Shaping a minibinder against an actinomycete Hsp90 activator homologue

The binder covers a surface of β-strands, where exposed backbone and small side chains lie alongside several positively charged residues. This surface belongs to the Activator of Hsp90 ATPase homologue 1/2-like C-terminal domain-containing protein from Actinomycetes. The 74-residue minibinder meets it mainly through its second and third helices. All structures and outcomes here are computed, so experiments might show something different.

Target sequence: MSETGKSHEVSKQVGRTKGAGWQIGVSKTIDRPVEEVWDFVTSPAGVAIWLGEGVTVLTAKGTGYQTTDGTHGELRSYRDLDRIRLTWQPPDWSHDTTLQLAVSPTGSGRARLVMHQERLADATEREQQRRHWQGVVTALAAAITAD

Starting binder: DELDKFKMTPKTKRRLEKLYKENIDAVLEEAGDDDDLIFNLMYNALIAEGYDPDFAPHYVIYLLRVLRGEIPSQ

Modelled complex:
């Protein structure tokens, strides 16, 4: 095993591990408690932002979904007030990925929203997806804090 | 408190603190005072070390809260 579970990469920008392919995480701190952030990201309005239109909240493991634009996958785990993990494959891709949305408390009654993606194909796809998910978390934060 | 449920043994804390010390200068050089980017870079450093994404956000919050001397915002 030339690359064991120790995940030893070149010491520049981290982003690739042997067992998970290329990975990326993005996050944003939101000036709202975890419960408020979680309620929004699991609401129909929130799901439309990060997953897409035509999907309802996924709570049962193994439940499949497909958005109106053709993104599809299935729920892998759901832990209330903590995280959602699902497979995620947009239209025209030849492979799926694993996507996780997580919410954690951070100091001062605020929350941090993290989106993590695994099994990206290469560094180009990783960077494109980083930009995409950064836009998504920005949009979620704006929606949560709007009047 | 909230972090207690993530099984932060003294050994785990020492390993995380070592990782923090190894990466924080480069993280701050790239991110400056952009707290979201600091978190993202630190988070991805943990992922590269094989930490589980289920726990990694909590570990980064611990590191930044404790080792950066995080002050209650406001």
């Amino acid at each position: 095993m030339s690359e064991t579970g120790k995940s030893h990469e070149v010491s520049k920008q981290v982003g690739r591990t042997k067992g998970a392919g290329w990975q990326i995480g993005v996050s944003k701190t939101i000036d709202r408690p975890v419960e408020e952030v979680w309620d929004f990201v699991t609401s129909p309005a929130g799901v439309a932002i990060w997953l897409g239109e035509g999907v309802t909240v996924l709570t049962a493991k193994g439940t499949g979904y497909q958005t109106t634009d053709g993104t599809h996958g299935e729920l892998r785990s759901y832990r209330d007030l903590d995280r959602i993990r699902l497979t995620w494959q947009p239209p025209d891709w030849s492979h799926d990925t694993t996507l996780q949305l997580a919410v954690s408390p951070t100091g001062s009654g605020r929350a941090r929203l993290v989106m993590h993606q695994e099994r990206l194909a290469d560094a180009t796809e990783r960077e494109q997806q980083r930009r995409h998910w950064q836009g998504v978390v920005t949009a979620l934060a704006a929606a949560i804090t709007a009047d | 408190d909230e972090l207690d449920k993530f099984k932060m043994t003294p050994k785990t804390k020492r390993r995380l603190e070592k990782l923090y010390k190894e990466n924080i200068d480069a993280v701050l050089e790239e991110a400056g005072d952009d707290d979201d980017l600091i978190f993202n870079l630190m988070y991805n450093a943990l992922i590269a070390e094989g930490y589980d994404p289920d726990f990694a956000p909590h570990y980064v919050i611990y590191l930044l809260r404790v080792l950066r001397g995080e002050i209650p915002s406001q």

Each trial alters the baseline, meaning the best design so far, and is compared with it. Replacements are always in the binder.

Trial 1. G50L/P72L alters two loop residues: Gly50 grazes target Ser7, and Pro72 has no lasting target contact. The variant ranks worse and has no reliable placement on the target. Little contact is at stake, so the cost may come from losing the distinctive backbone preferences of glycine or proline.

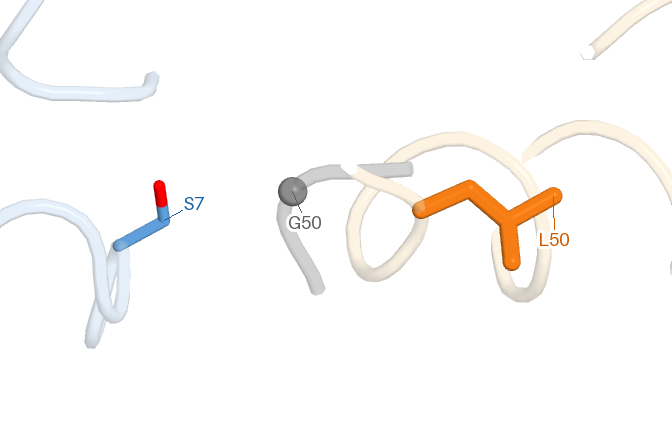
G50L near target Ser7, overlaid on the baseline pose, with the old residue gray, the new one orange and the target blue. Throughout, dashed lines are the polar contacts of just the one model drawn; the text counts only contacts that most of the models share.

Trial 2. In I47Q/G50N, glutamine replaces an isoleucine that rests against target Gln23 and His116, while asparagine replaces the glycine near target Ser7. The pair is predicted to be damaging, and its docking is uncertain. Lost hydrophobic packing could be responsible, as could removal of the loop glycine.

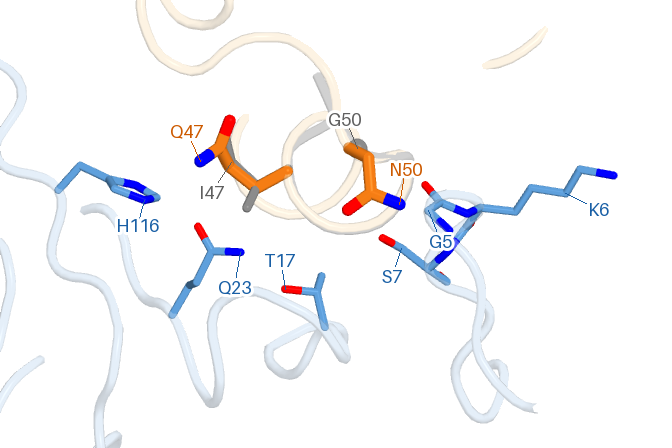
I47Q/G50N overlaid on the baseline pose, near target Ser7, Thr17, Gln23 and His116.

Trial 3. N40I/N44T exchanges two asparagines in helix 2. Asn40 lies against target Val26 and hydrogen-bonds to target Ser27 and Gln134; Asn44 bonds to the backbone of target Gly25. This design ranks worse, with no dependable pose. Isoleucine's side chain cannot hydrogen-bond, and both newcomers are β-branched, which may strain the helix.

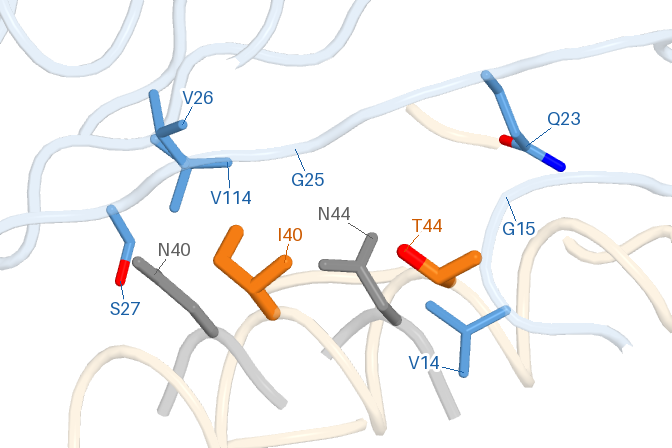
N40I/N44T beside target Gly25, Val26 and Ser27.

Trial 4. E29K/N40D reverses the charge of Glu29, which has no steady partner on the target, and makes the residue facing target Val26, Ser27 and Gln134 acidic. The variant ranks far better and becomes the baseline. In a shifted pose, Asp40 fits against target Val26 and Ser27 and keeps the Ser27 hydrogen bonds, though not the Gln134 bond; binder Glu2 loses its packing against target Pro105. Aspartate may be the better acceptor for this strand, but its effect cannot be separated from that of Lys29, which still lacks a steady contact.

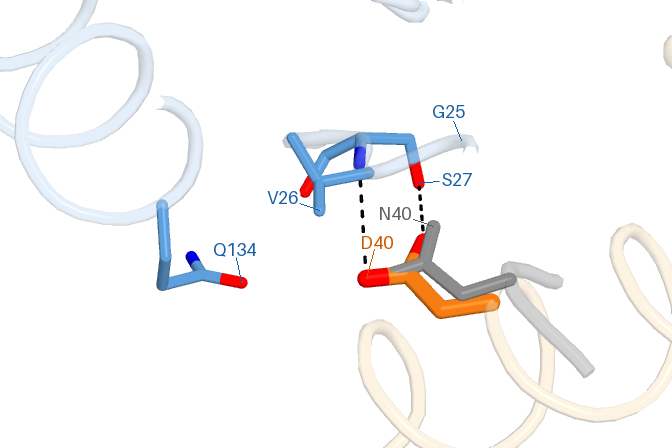
N40D with target Gly25, Val26, Ser27 and Gln134.

Trial 5. Y43Q/H58L replaces a tyrosine that covers target Gly25, Val114 and His116 and hydrogen-bonds to the last, plus a histidine that skims target Arg83 and Ser104. The change is predicted to be severely damaging. No convincing complex emerges, probably because glutamine cannot fill the aromatic ring's space, although Leu58 may contribute.

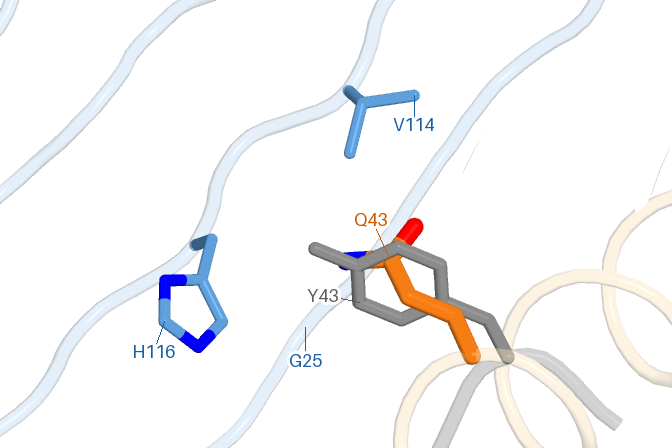
Y43Q among target Gly25, Val114 and His116.

Trial 6. I47Y/E49W enlarges Ile47, which contacts target Gln23 and His116, and Glu49, which has no regular contact. The result ranks far worse. Tyr47 keeps the same partners and Trp49 finds none, while binder Pro53 and Pro57 lose their packing against target His116 and Val114, respectively. The added bulk may lift helix 3 away.

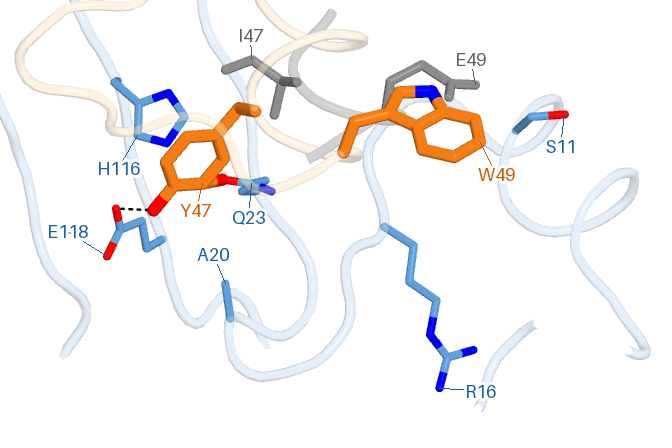
I47Y/E49W near target Arg16, Gln23, His116 and Glu118.

Trial 7. D36E/N44L lengthens Asp36, which forms salt bridges with target Lys28 and Arg112 and hydrogen bonds with target Thr29, and replaces the asparagine bonded to target Gly25. It ranks far worse and cannot be placed reliably. Glutamate preserves the charge, suggesting either that reach matters at position 36 or that leucine fits poorly at 44.

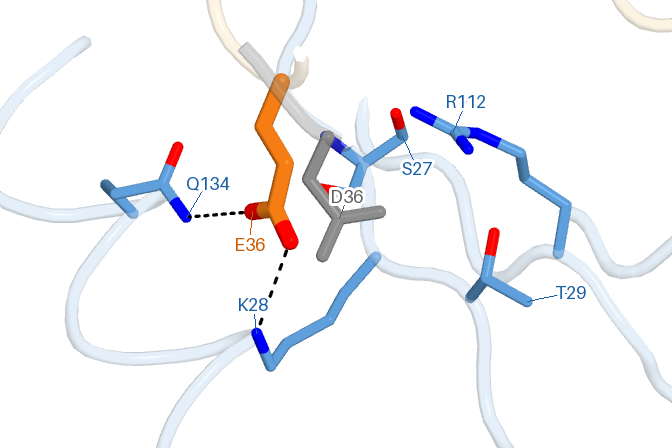
D36E beside target Lys28, Thr29 and Arg112.

Trial 8. R15E/A48I changes two helical residues without stable target contacts in the baseline. The pair is predicted to be highly damaging. The binder shifts, with Glu15 just brushing target Lys6 and Ile48 unengaged. These contacts do not explain the loss.

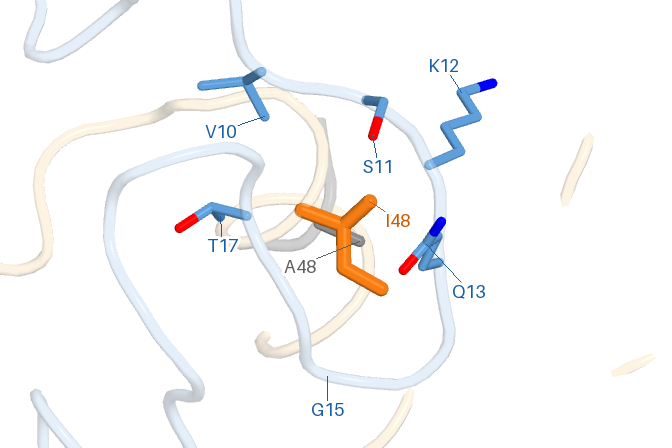
A48I near target Gln13, Gly15 and Thr17.

Trial 9. A48F/E49Y puts aromatic rings at two helix 2 positions that make no persistent contact. The design ranks worse. Phe48 now leans on target Gln13, while Tyr49 gains no partner. The cause is unclear, but an added contact evidently need not improve a design.

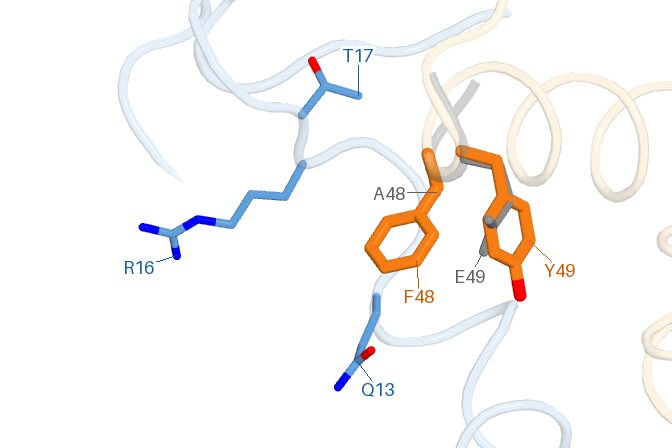
A48F/E49Y with target Gln13, Arg16 and Thr17.

Trial 10. N44A/P57R trims the asparagine bonded to the backbone of target Gly25 and replaces the proline resting on target Val114. Predicted to be strongly advantageous, both replacements join the baseline. Ala44 makes no steady contact. Arg57 forms a salt bridge with target Asp82, lies along target Ala102 and Val114, and hydrogen-bonds to target Ser104, despite the like charge of target Arg83 nearby. As the pose shifts, binder Asp54 gains a hydrogen bond to target Gln100, binder Ile61 meets target Arg112, and binder Tyr43 leaves target Val114. Arginine's long stem and charged tip plausibly suit this mixed patch, though neither replacement is tested alone.

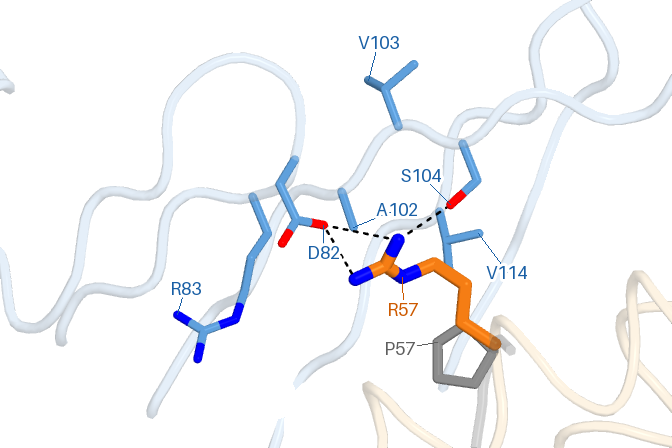
P57R near target Asp82, Arg83, Ala102, Ser104 and Val114, with the old binder overlaid on the new pose.

Trial 11. F6K/E49H replaces Phe6, packed against target Val14, and Glu49, in glancing contact with target Ser2 and Arg16. The pair is predicted to be tolerated, ranking about the same, and the baseline stays. Neither new residue engages the target, and a shift costs binder Asp40 its packing against target Ser27. The lost contacts therefore appear dispensable.

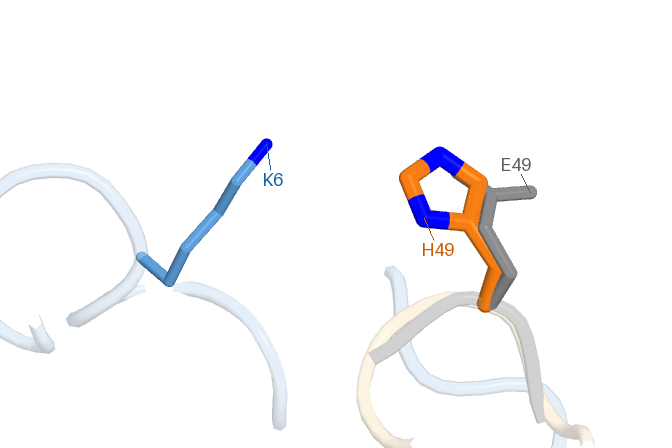
E49H and target Lys6, with the old binder overlaid on the new pose.

Trial 12. D36W/D40W puts tryptophan in place of the aspartates that engage target Lys28, Thr29 and Arg112, and target Val26 and Ser27, respectively. The variant ranks far worse, without a trustworthy pose. Large neutral rings probably cannot reproduce the close polar pairing along this strand.

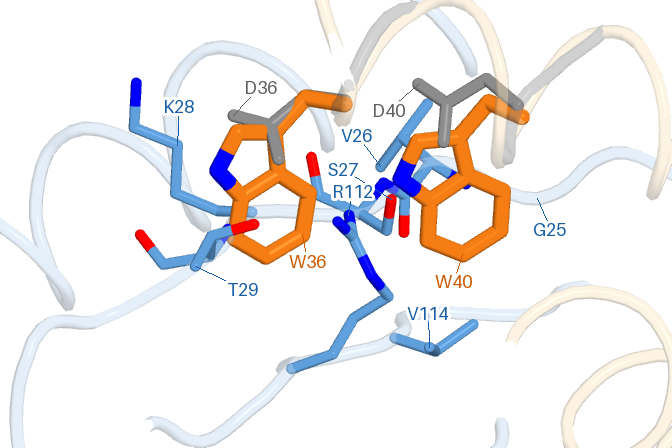
D36W/D40W overlaid on the baseline pose, beside target Ser27, Lys28, Thr29 and Arg112.

Trial 13. D40W/F55Y changes the aspartate bonded to target Ser27 and the phenylalanine touching target Val14. The predicted damage is large. Trp40 settles against target Ile24 and Gly25 without the Ser27 bonds, and Tyr55 has no lasting contact. The shifted binder loses the Asp36 salt bridge to target Lys28, Tyr43 packing against target Gly25 and Ile47 packing against target Gln23. Tryptophan likely pushes helix 2 out of position.

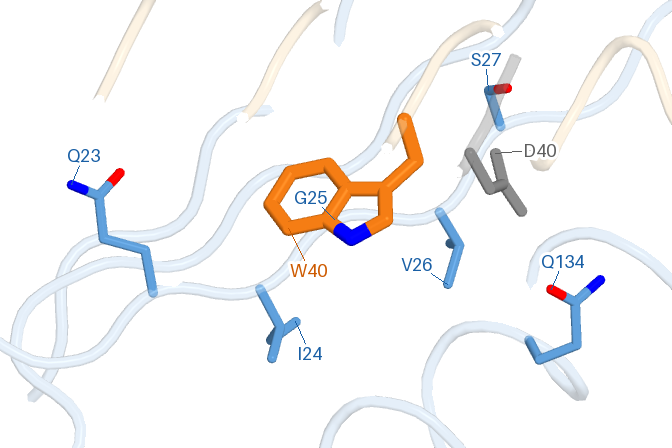
D40W along target Ile24, Gly25, Val26 and Ser27.

Trial 14. D54Q/I61Y neutralizes Asp54, which pairs with target Arg79 and Arg83 and hydrogen-bonds to target Gln100, and enlarges Ile61, which abuts target Arg112. The design ranks far worse, and its position on the target is unresolved. Lost charge pairing, crowding by tyrosine or both could account for this.

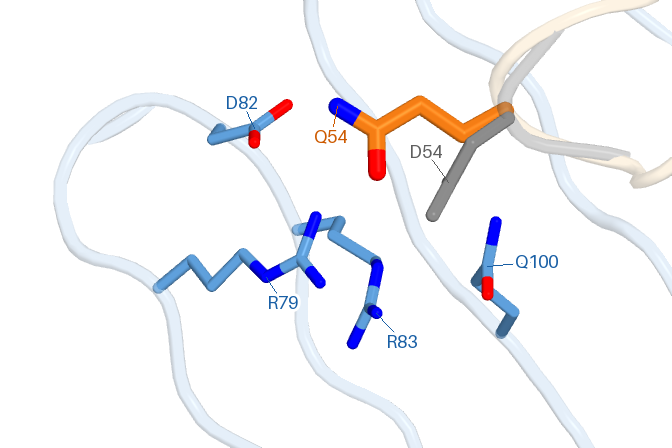
D54Q overlaid on the baseline pose, near target Arg79, Asp82, Arg83 and Gln100.

Trial 15. E2D/A48D alters residues that only brush target Pro105 and Met1, respectively. The ranking is essentially unchanged, so the baseline is retained. Asp2 keeps its faint contact, Asp48 has none, and a shift removes the packing of binder Asp40 against target Ser27. Both sites seem peripheral enough to accept a small acid.

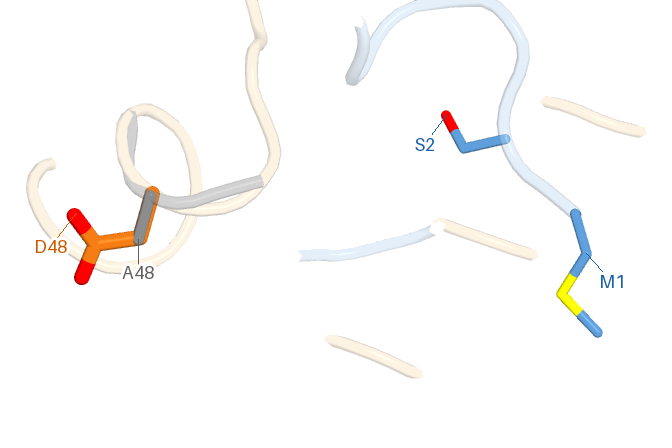
A48D near target Met1 and Ser2.

Trial 16. D36L/R65Y replaces the aspartate held by target Lys28, Thr29 and Arg112, along with an arginine that grazes target Thr106 and Gly107. This combination is predicted to be very damaging and yields no credible docking. Leucine's inability to form salt bridges is the likelier cause, though Tyr65 cannot be excluded.

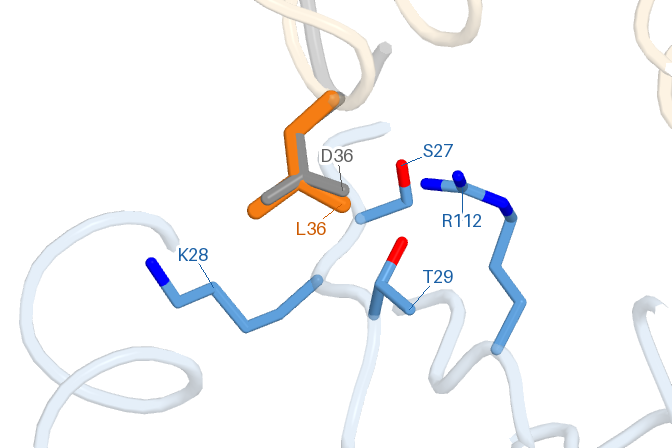
D36L overlaid on the baseline pose, beside target Lys28, Thr29 and Arg112.

Trial 17. D36Q/F39W removes the charge facing target Lys28 and Arg112 and enlarges the ring seated on target Ser27, Arg112 and Val114. It ranks far worse, with no reliable pose. Glutamine is polar but forfeits the salt bridges, and tryptophan may overfill the neighboring site.

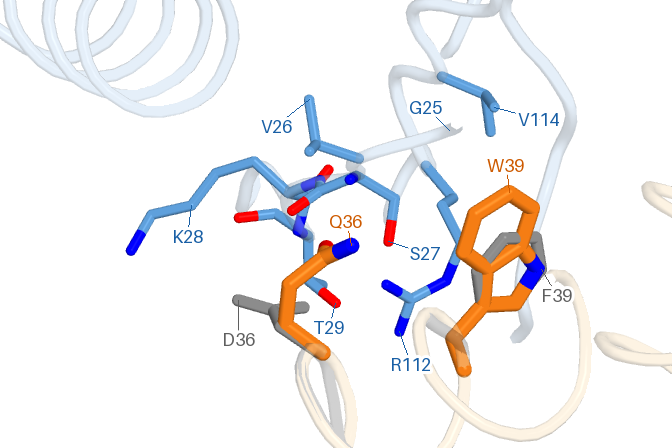
D36Q/F39W overlaid on the baseline pose, near target Ser27, Lys28, Arg112 and Val114.

The best design overall comes from trial 10. It carries E29K/N40D/N44A/P57R, ranks far better than the start and has a confidently predicted interface.

Final binder: DELDKFKMTPKTKRRLEKLYKENIDAVLKEAGDDDDLIFDLMYAALIAEGYDPDFARHYVIYLLRVLRGEIPSQ

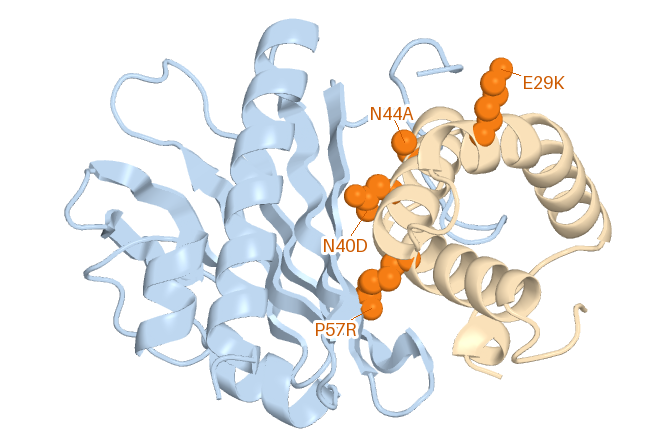
The final complex, with the target pale blue, the binder pale orange and the side chains changed by E29K/N40D/N44A/P57R as orange spheres.

The predictions favor short acids on binder helix 2: Asp36 against target Lys28, Thr29 and Arg112, and Asp40 against target Ser27. Beside them, binder Phe39, Tyr43 and Ile47 supply aromatic and aliphatic packing around target Val114 and His116, while alanine suffices at position 44. On helix 3 they favor complementary charges, with Asp54 facing target Arg79 and Arg83 and Arg57 reaching target Asp82, supported by Ile61 against target Arg112.

Because the replacements come in pairs, preferences at single positions remain inferences. With that limit, the predictions favor keeping binder Gly50 and avoiding a longer or neutral residue at 36, a neutral one at 54, glutamine at 43 or 47, and large hydrophobic replacements at 40, 44, 47 or 48.